# A nanobody interface on a halobacterial output domain

The nanobody covered a surface where helices lay beside a β-strand on a halobacterial output domain-containing protein from Haladaptatus. The strand offered backbone groups for hydrogen bonding, and the adjoining patch offered mostly hydrophobic side chains. All structures and outcomes described here came from computation, and none was measured in the laboratory.

Target sequence: MTHDSSNDNETDTQTTEITYEIGEGESPSEAVVRATADLTNTPVIDLDPLYFVMDPVHLDGLFGESRRRPGHKEHSVTFSFNGCHISITRDTVVVRRQE

Starting nanobody: EVQLLESGGGEVQPGGSLRLSCAASGFLVSKNDLSWYRQAPGKQREWVSTIAVGGVEIYAESVKGRFTISRDNAKNTLYLQMSSLRAEDTAVYYCAAALEPLPFEGVDLEEEYAYWGQGTLVTVKP

Residues are numbered sequentially along each chain, without an antibody numbering scheme. In the starting design, the binder's CDR2 ran along target S76 to F79, while CDR3 rested on target M54 and the helical residues H58, L59 and L62. The binder's framework met the target loop containing E74 and H75. Each mutant was made from the running best, initially the starting design, and compared with it.

## The helical patch and the strand beside it

F104P, in CDR3, was predicted to bind far more weakly than the starting design. The phenylalanine had lain against target M54, H58, L59 and L62, whereas the mutant could not be placed reliably on the target. Proline is much smaller and restricts the backbone, so it may have both uncovered the patch and distorted the loop.

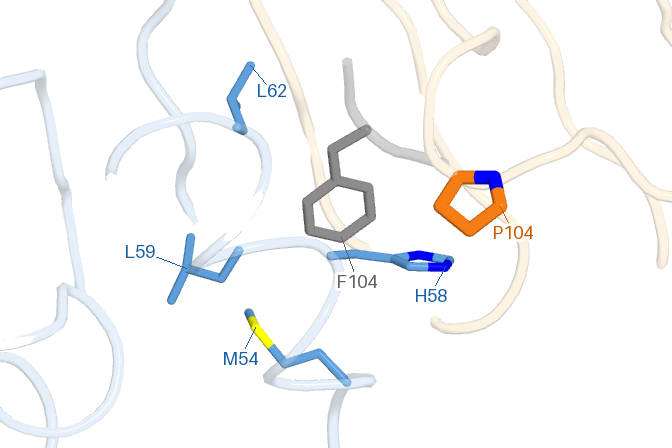
F104P overlaid on the earlier pose, with the old side chain in gray, the new one in orange and target M54, H58, L59 and L62 in blue. The close-ups each come from a single predicted structure, whose polar contacts are dashed; some don't hold up in repeat predictions, and the text doesn't count them.

In CDR2, I58S also gave much weaker predicted binding. The isoleucine had rested against target H75 and V77, where the loop entered the strand. No dependable complex emerged with serine, whose short, polar side chain was probably a poor partner for the target valine.

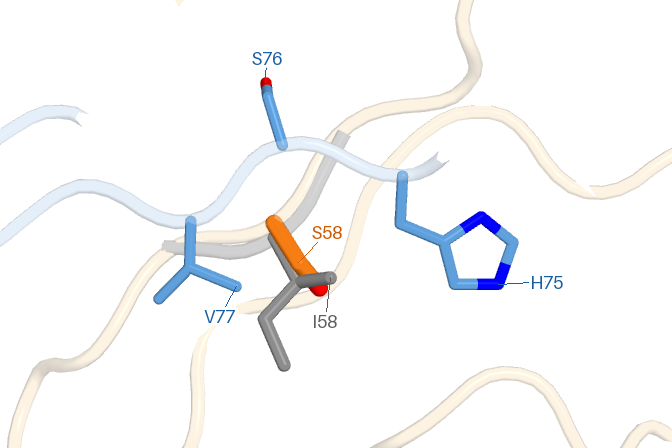
I58S overlaid on the earlier pose, with target H75, S76 and V77.

The CDR3 double mutant F104L+E105V was predicted to bind far more weakly. Binder F104 had covered the helical patch, with E105 alongside it against target L62, and after the change the binding arrangement was uncertain. An aromatic ring and a negative charge were lost together, so this mutant alone could not show which mattered.

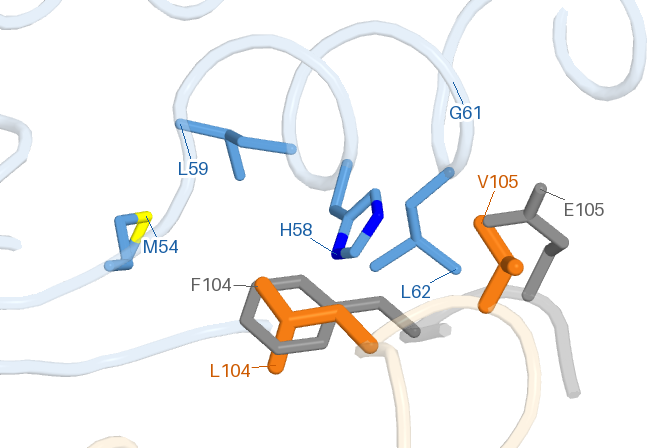
F104L+E105V with target M54, H58, L59, G61 and L62.

F104A weakened predicted binding severely. Alanine left only a methyl group where the ring had spanned target M54, H58, L59 and L62, and no convincing bound structure was obtained. Because alanine lacks proline's backbone restrictions, this suggested that losing the side chain was damaging in itself.

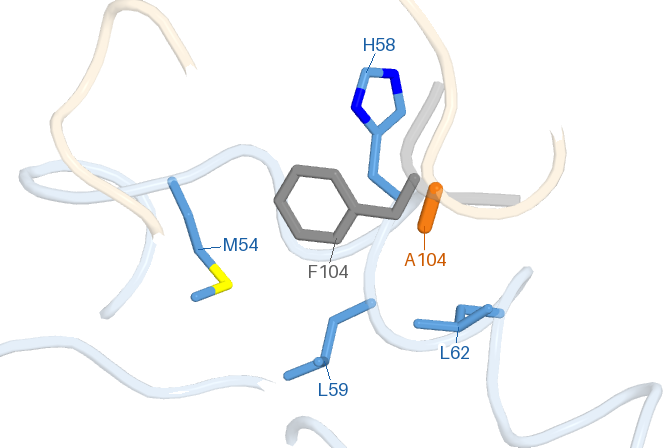
F104A superimposed on the earlier pose, beside target M54, H58, L59 and L62.

With E57Y in CDR2, the nanobody was expected to bind much more weakly. The glutamate had paired backbone to backbone with target T78 and made a further hydrogen bond to that residue. Tyrosine could in principle keep the backbone pairing, so its bulk or the loss of the carboxylate was a plausible cause, although the mutant's position was too uncertain to tell.

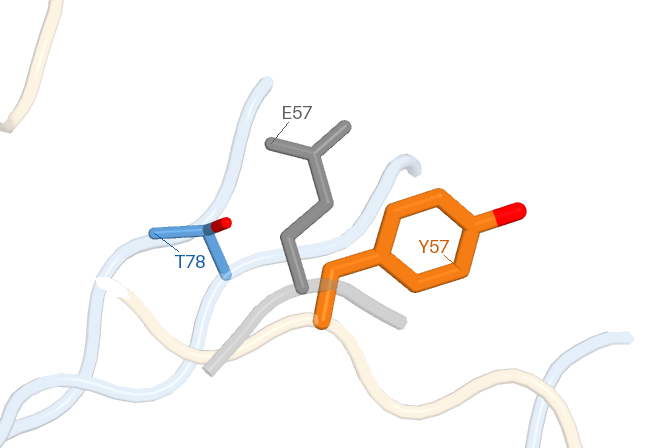
E57Y beside target T78.

Y59P, further along CDR2, produced a large loss in predicted binding strength. The tyrosine's backbone had hydrogen-bonded to that of target S76, and the mutant had no well-defined placement. Proline lacks an amide hydrogen and fits poorly into paired strands, which probably disrupted this edge of the interface.

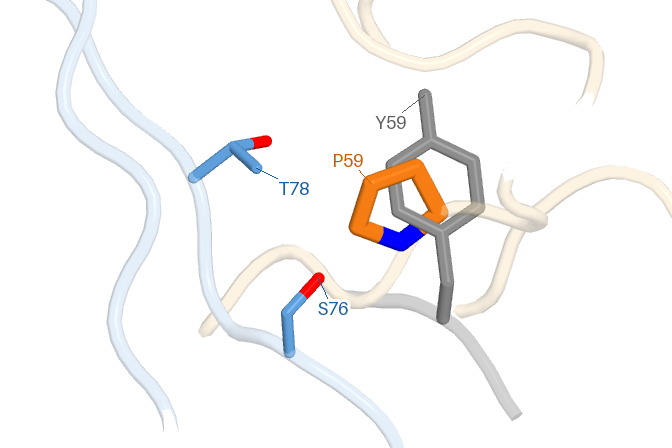
Y59P with target S76 and T78.

Back in CDR3, F104V was predicted to bind far more weakly. No reliable contacts could be assigned in place of those the ring had made on the helical patch. Valine is hydrophobic but short and branched next to the backbone, so the position seemed to need reach as well as nonpolar character.

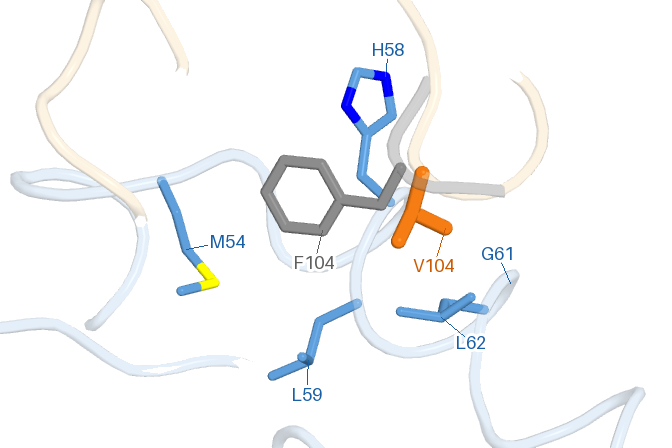
F104V laid over the earlier pose, with target M54, H58, L59, G61 and L62.

F104L on its own left predicted binding about unchanged, and the starting design remained the running best. Leucine kept the contacts with target H58 and L59 but lost those with M54 and L62. Meanwhile, binder E105 came to lie against target H58 and hydrogen-bonded to it. Leucine apparently reached far enough to cover part of the patch, with the glutamate perhaps compensating for the rest. The comparison implicated E105V in the earlier double mutant's loss, at least when leucine occupied position 104.

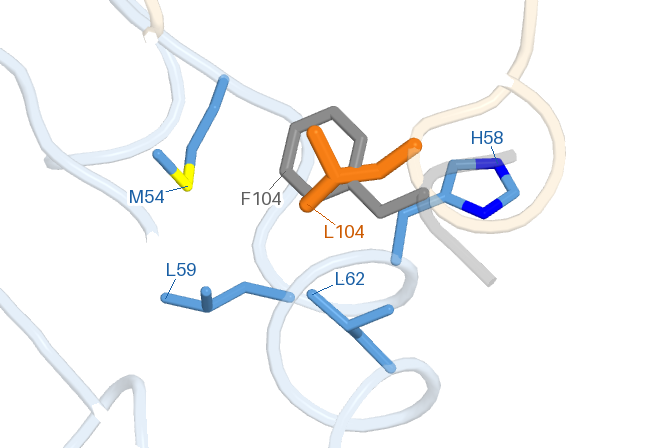
F104L with target M54, H58, L59 and L62.

## CDR2 side chains between helix and strand

G54K, in CDR2, was predicted to bind more tightly and became the running best. The glycine had only grazed target V53, while the lysine brushed target Y51, F52 and V53. Its long aliphatic stem may have added some coverage of this nonpolar rim while leaving the charged tip in solvent, though such light contacts offered only a partial explanation.

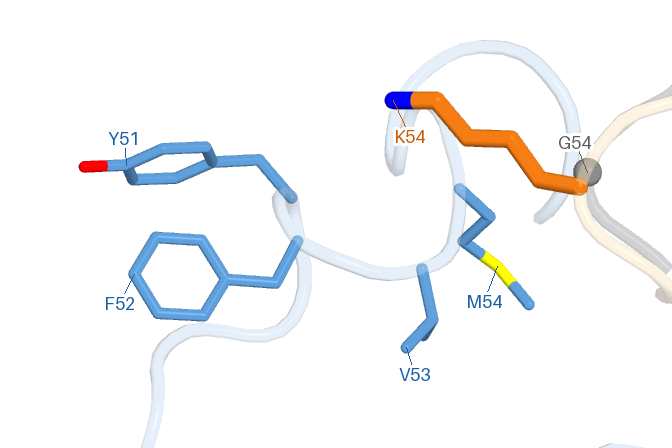
G54K with target Y51, F52, V53 and M54.

Adding V56I to the G54K design made predicted binding much weaker. The valine had sat against target M54 and F79, and the isoleucine mutant could not be positioned with any certainty. The substitution preserved hydrophobicity and added just one carbon, which suggested that there was very little spare room.

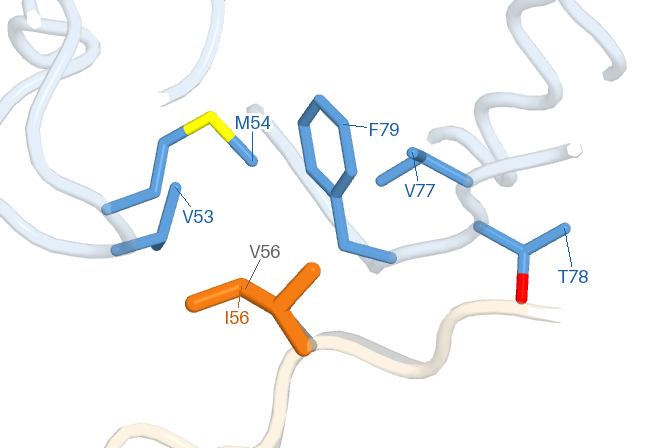
V56I among target V53, M54, V77, T78 and F79.

V56F was likewise predicted to bind far more weakly than the running best. The valine's fit against target M54 and F79 again gave way to an unresolved arrangement. A phenyl ring would ordinarily suit methionine and phenylalanine neighbours, so crowding was the likelier problem, possibly pushing CDR2 away from the target strand.

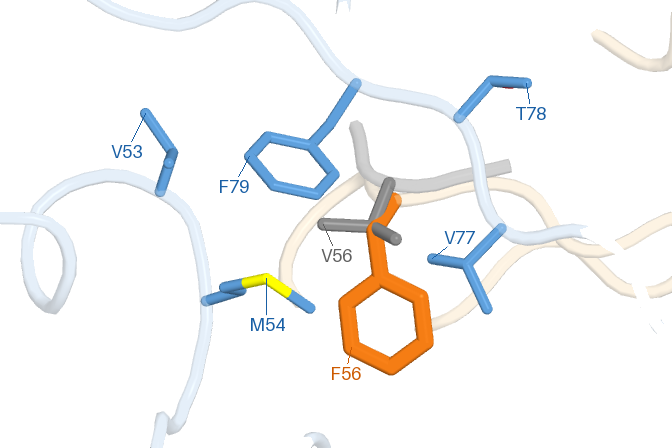
V56F among target V53, M54, V77, T78 and F79.

Predicted binding also fell steeply with I58Q. The isoleucine had lain against target H75 and V77, and no trustworthy complex was found for its replacement. Glutamine is longer than the serine tried earlier but also polar, so the two results pointed to a need for isoleucine's nonpolar, branched shape.

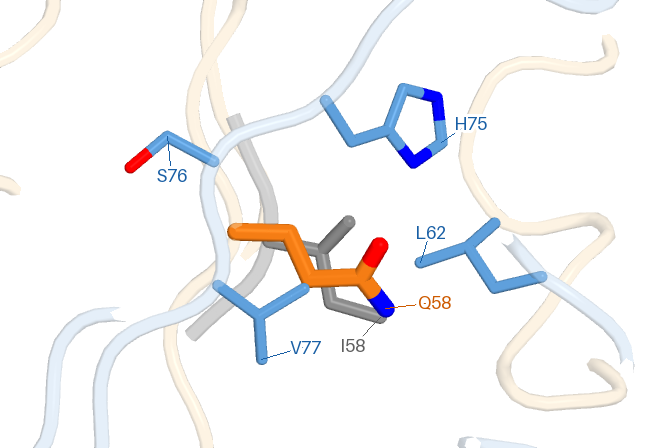
I58Q with target L62, H75, S76 and V77.

## Loop positions around the rim

L109R, in CDR3, gave tighter predicted binding and was carried forward with G54K. Neither the leucine nor the arginine made a lasting contact with the target, so the contacts did not explain the gain. One possibility was that a positive charge suited this acidic stretch of the binder, between D108 and E110 to E112.

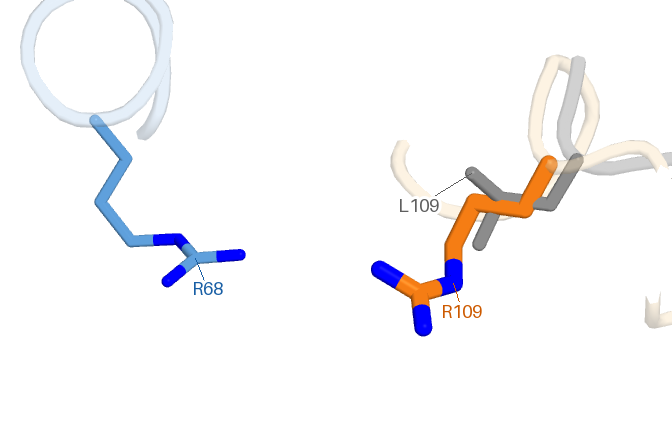
L109R with target R68.

The CDR1 mutant N32H was predicted to bind about as tightly as the running best and was not kept. Neither asparagine nor histidine engaged the target consistently, in keeping with a position outside the binding surface.

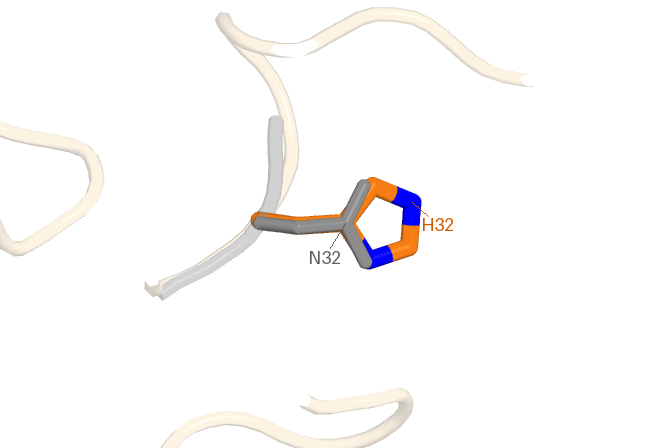
N32H, with no target residue near enough to be drawn.

With A52T+G55L in CDR2, the nanobody was predicted to bind more tightly, and both substitutions joined the running best. Binder position 52 had no persistent target contact before or after, and L55 only skimmed target T78, as the glycine had. The contacts therefore did not account for the improvement. The larger side chains may have steadied the loop, but neither was tried alone and neither could be credited separately.

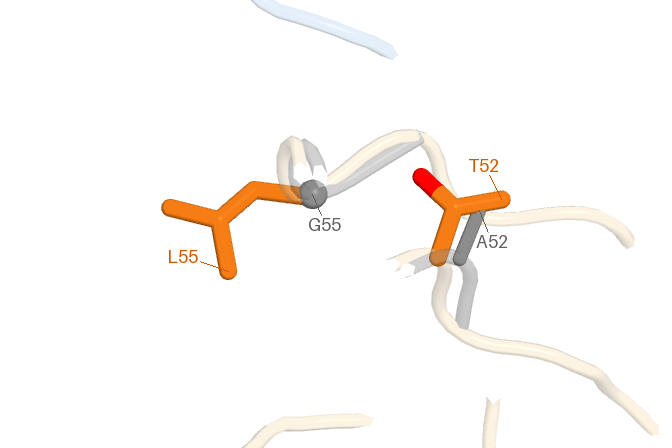
A52T+G55L, with no target residue near enough to be drawn.

## Contacts with the target's loop and helices

D108E, in CDR3, made little difference to predicted binding and was not retained. The aspartate had hydrogen-bonded to target H75, whereas the longer glutamate made only glancing contact with it. Elsewhere, binder framework residue K64 gained a salt bridge with target E74. That bridge may have offset the loss, or the original hydrogen bond may have contributed little.

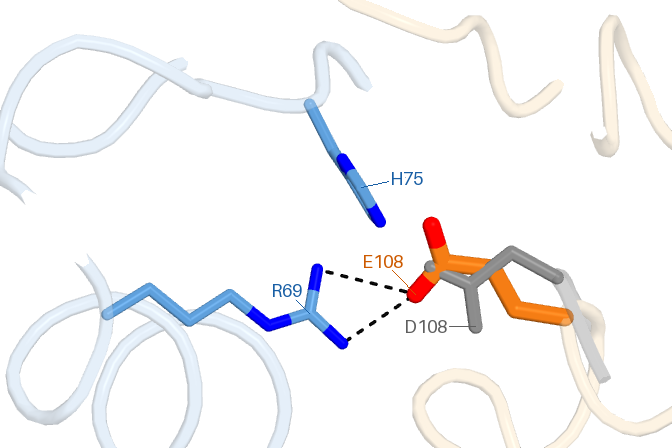
D108E with target R69 and H75.

K54S+F104S, which altered both CDR2 and CDR3, was predicted to bind far more weakly, leaving the running best unchanged. Binder K54 had by then settled against target V53, and F104 had still covered target M54, H58, L59 and L62. The double mutant had no reliable bound position. Its loss was consistent with the earlier results for small residues at both sites, but the share due to each serine could not be separated.

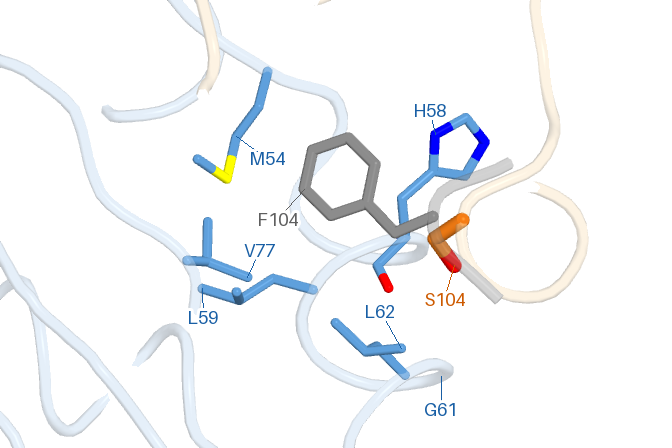
F104S overlaid on the earlier pose, with target M54, H58, L59, G61, L62 and V77.

## The whole interface

The best design overall carried A52T+G54K+G55L+L109R. It was predicted to bind far more tightly than the starting nanobody, and its interface was modelled with confidence.

Final sequence: EVQLLESGGGEVQPGGSLRLSCAASGFLVSKNDLSWYRQAPGKQREWVSTITVKLVEIYAESVKGRFTISRDNAKNTLYLQMSSLRAEDTAVYYCAAALEPLPFEGVDREEEYAYWGQGTLVTVKP

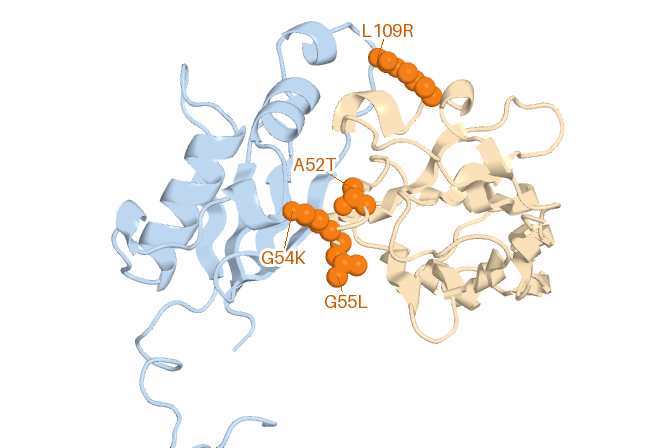
The final complex, with the target in pale blue, the binder in pale orange and the side chains that differ from the start as orange spheres.

Along the target strand, the predictions favored a CDR2 whose E57 and Y59 paired through their backbones with target T78 and S76. The neighbouring side chains were best kept hydrophobic and closely fitted, with a compact valine at binder position 56 against target M54 and F79, and isoleucine at 58 against target V77. On the helical patch, they favored a large hydrophobic residue at binder position 104, either phenylalanine or leucine, with E105 retained beside it.

The predicted gains lay around this core: lysine at binder position 54 near target V53, arginine at 109, and T52 together with L55. Histidine at 32 and glutamate at 108 were tolerated without benefit. The predictions argued against larger residues at binder position 56, tyrosine at 57, polar residues at 58, proline at 59, proline or short side chains at 104, and valine at 105 alongside L104.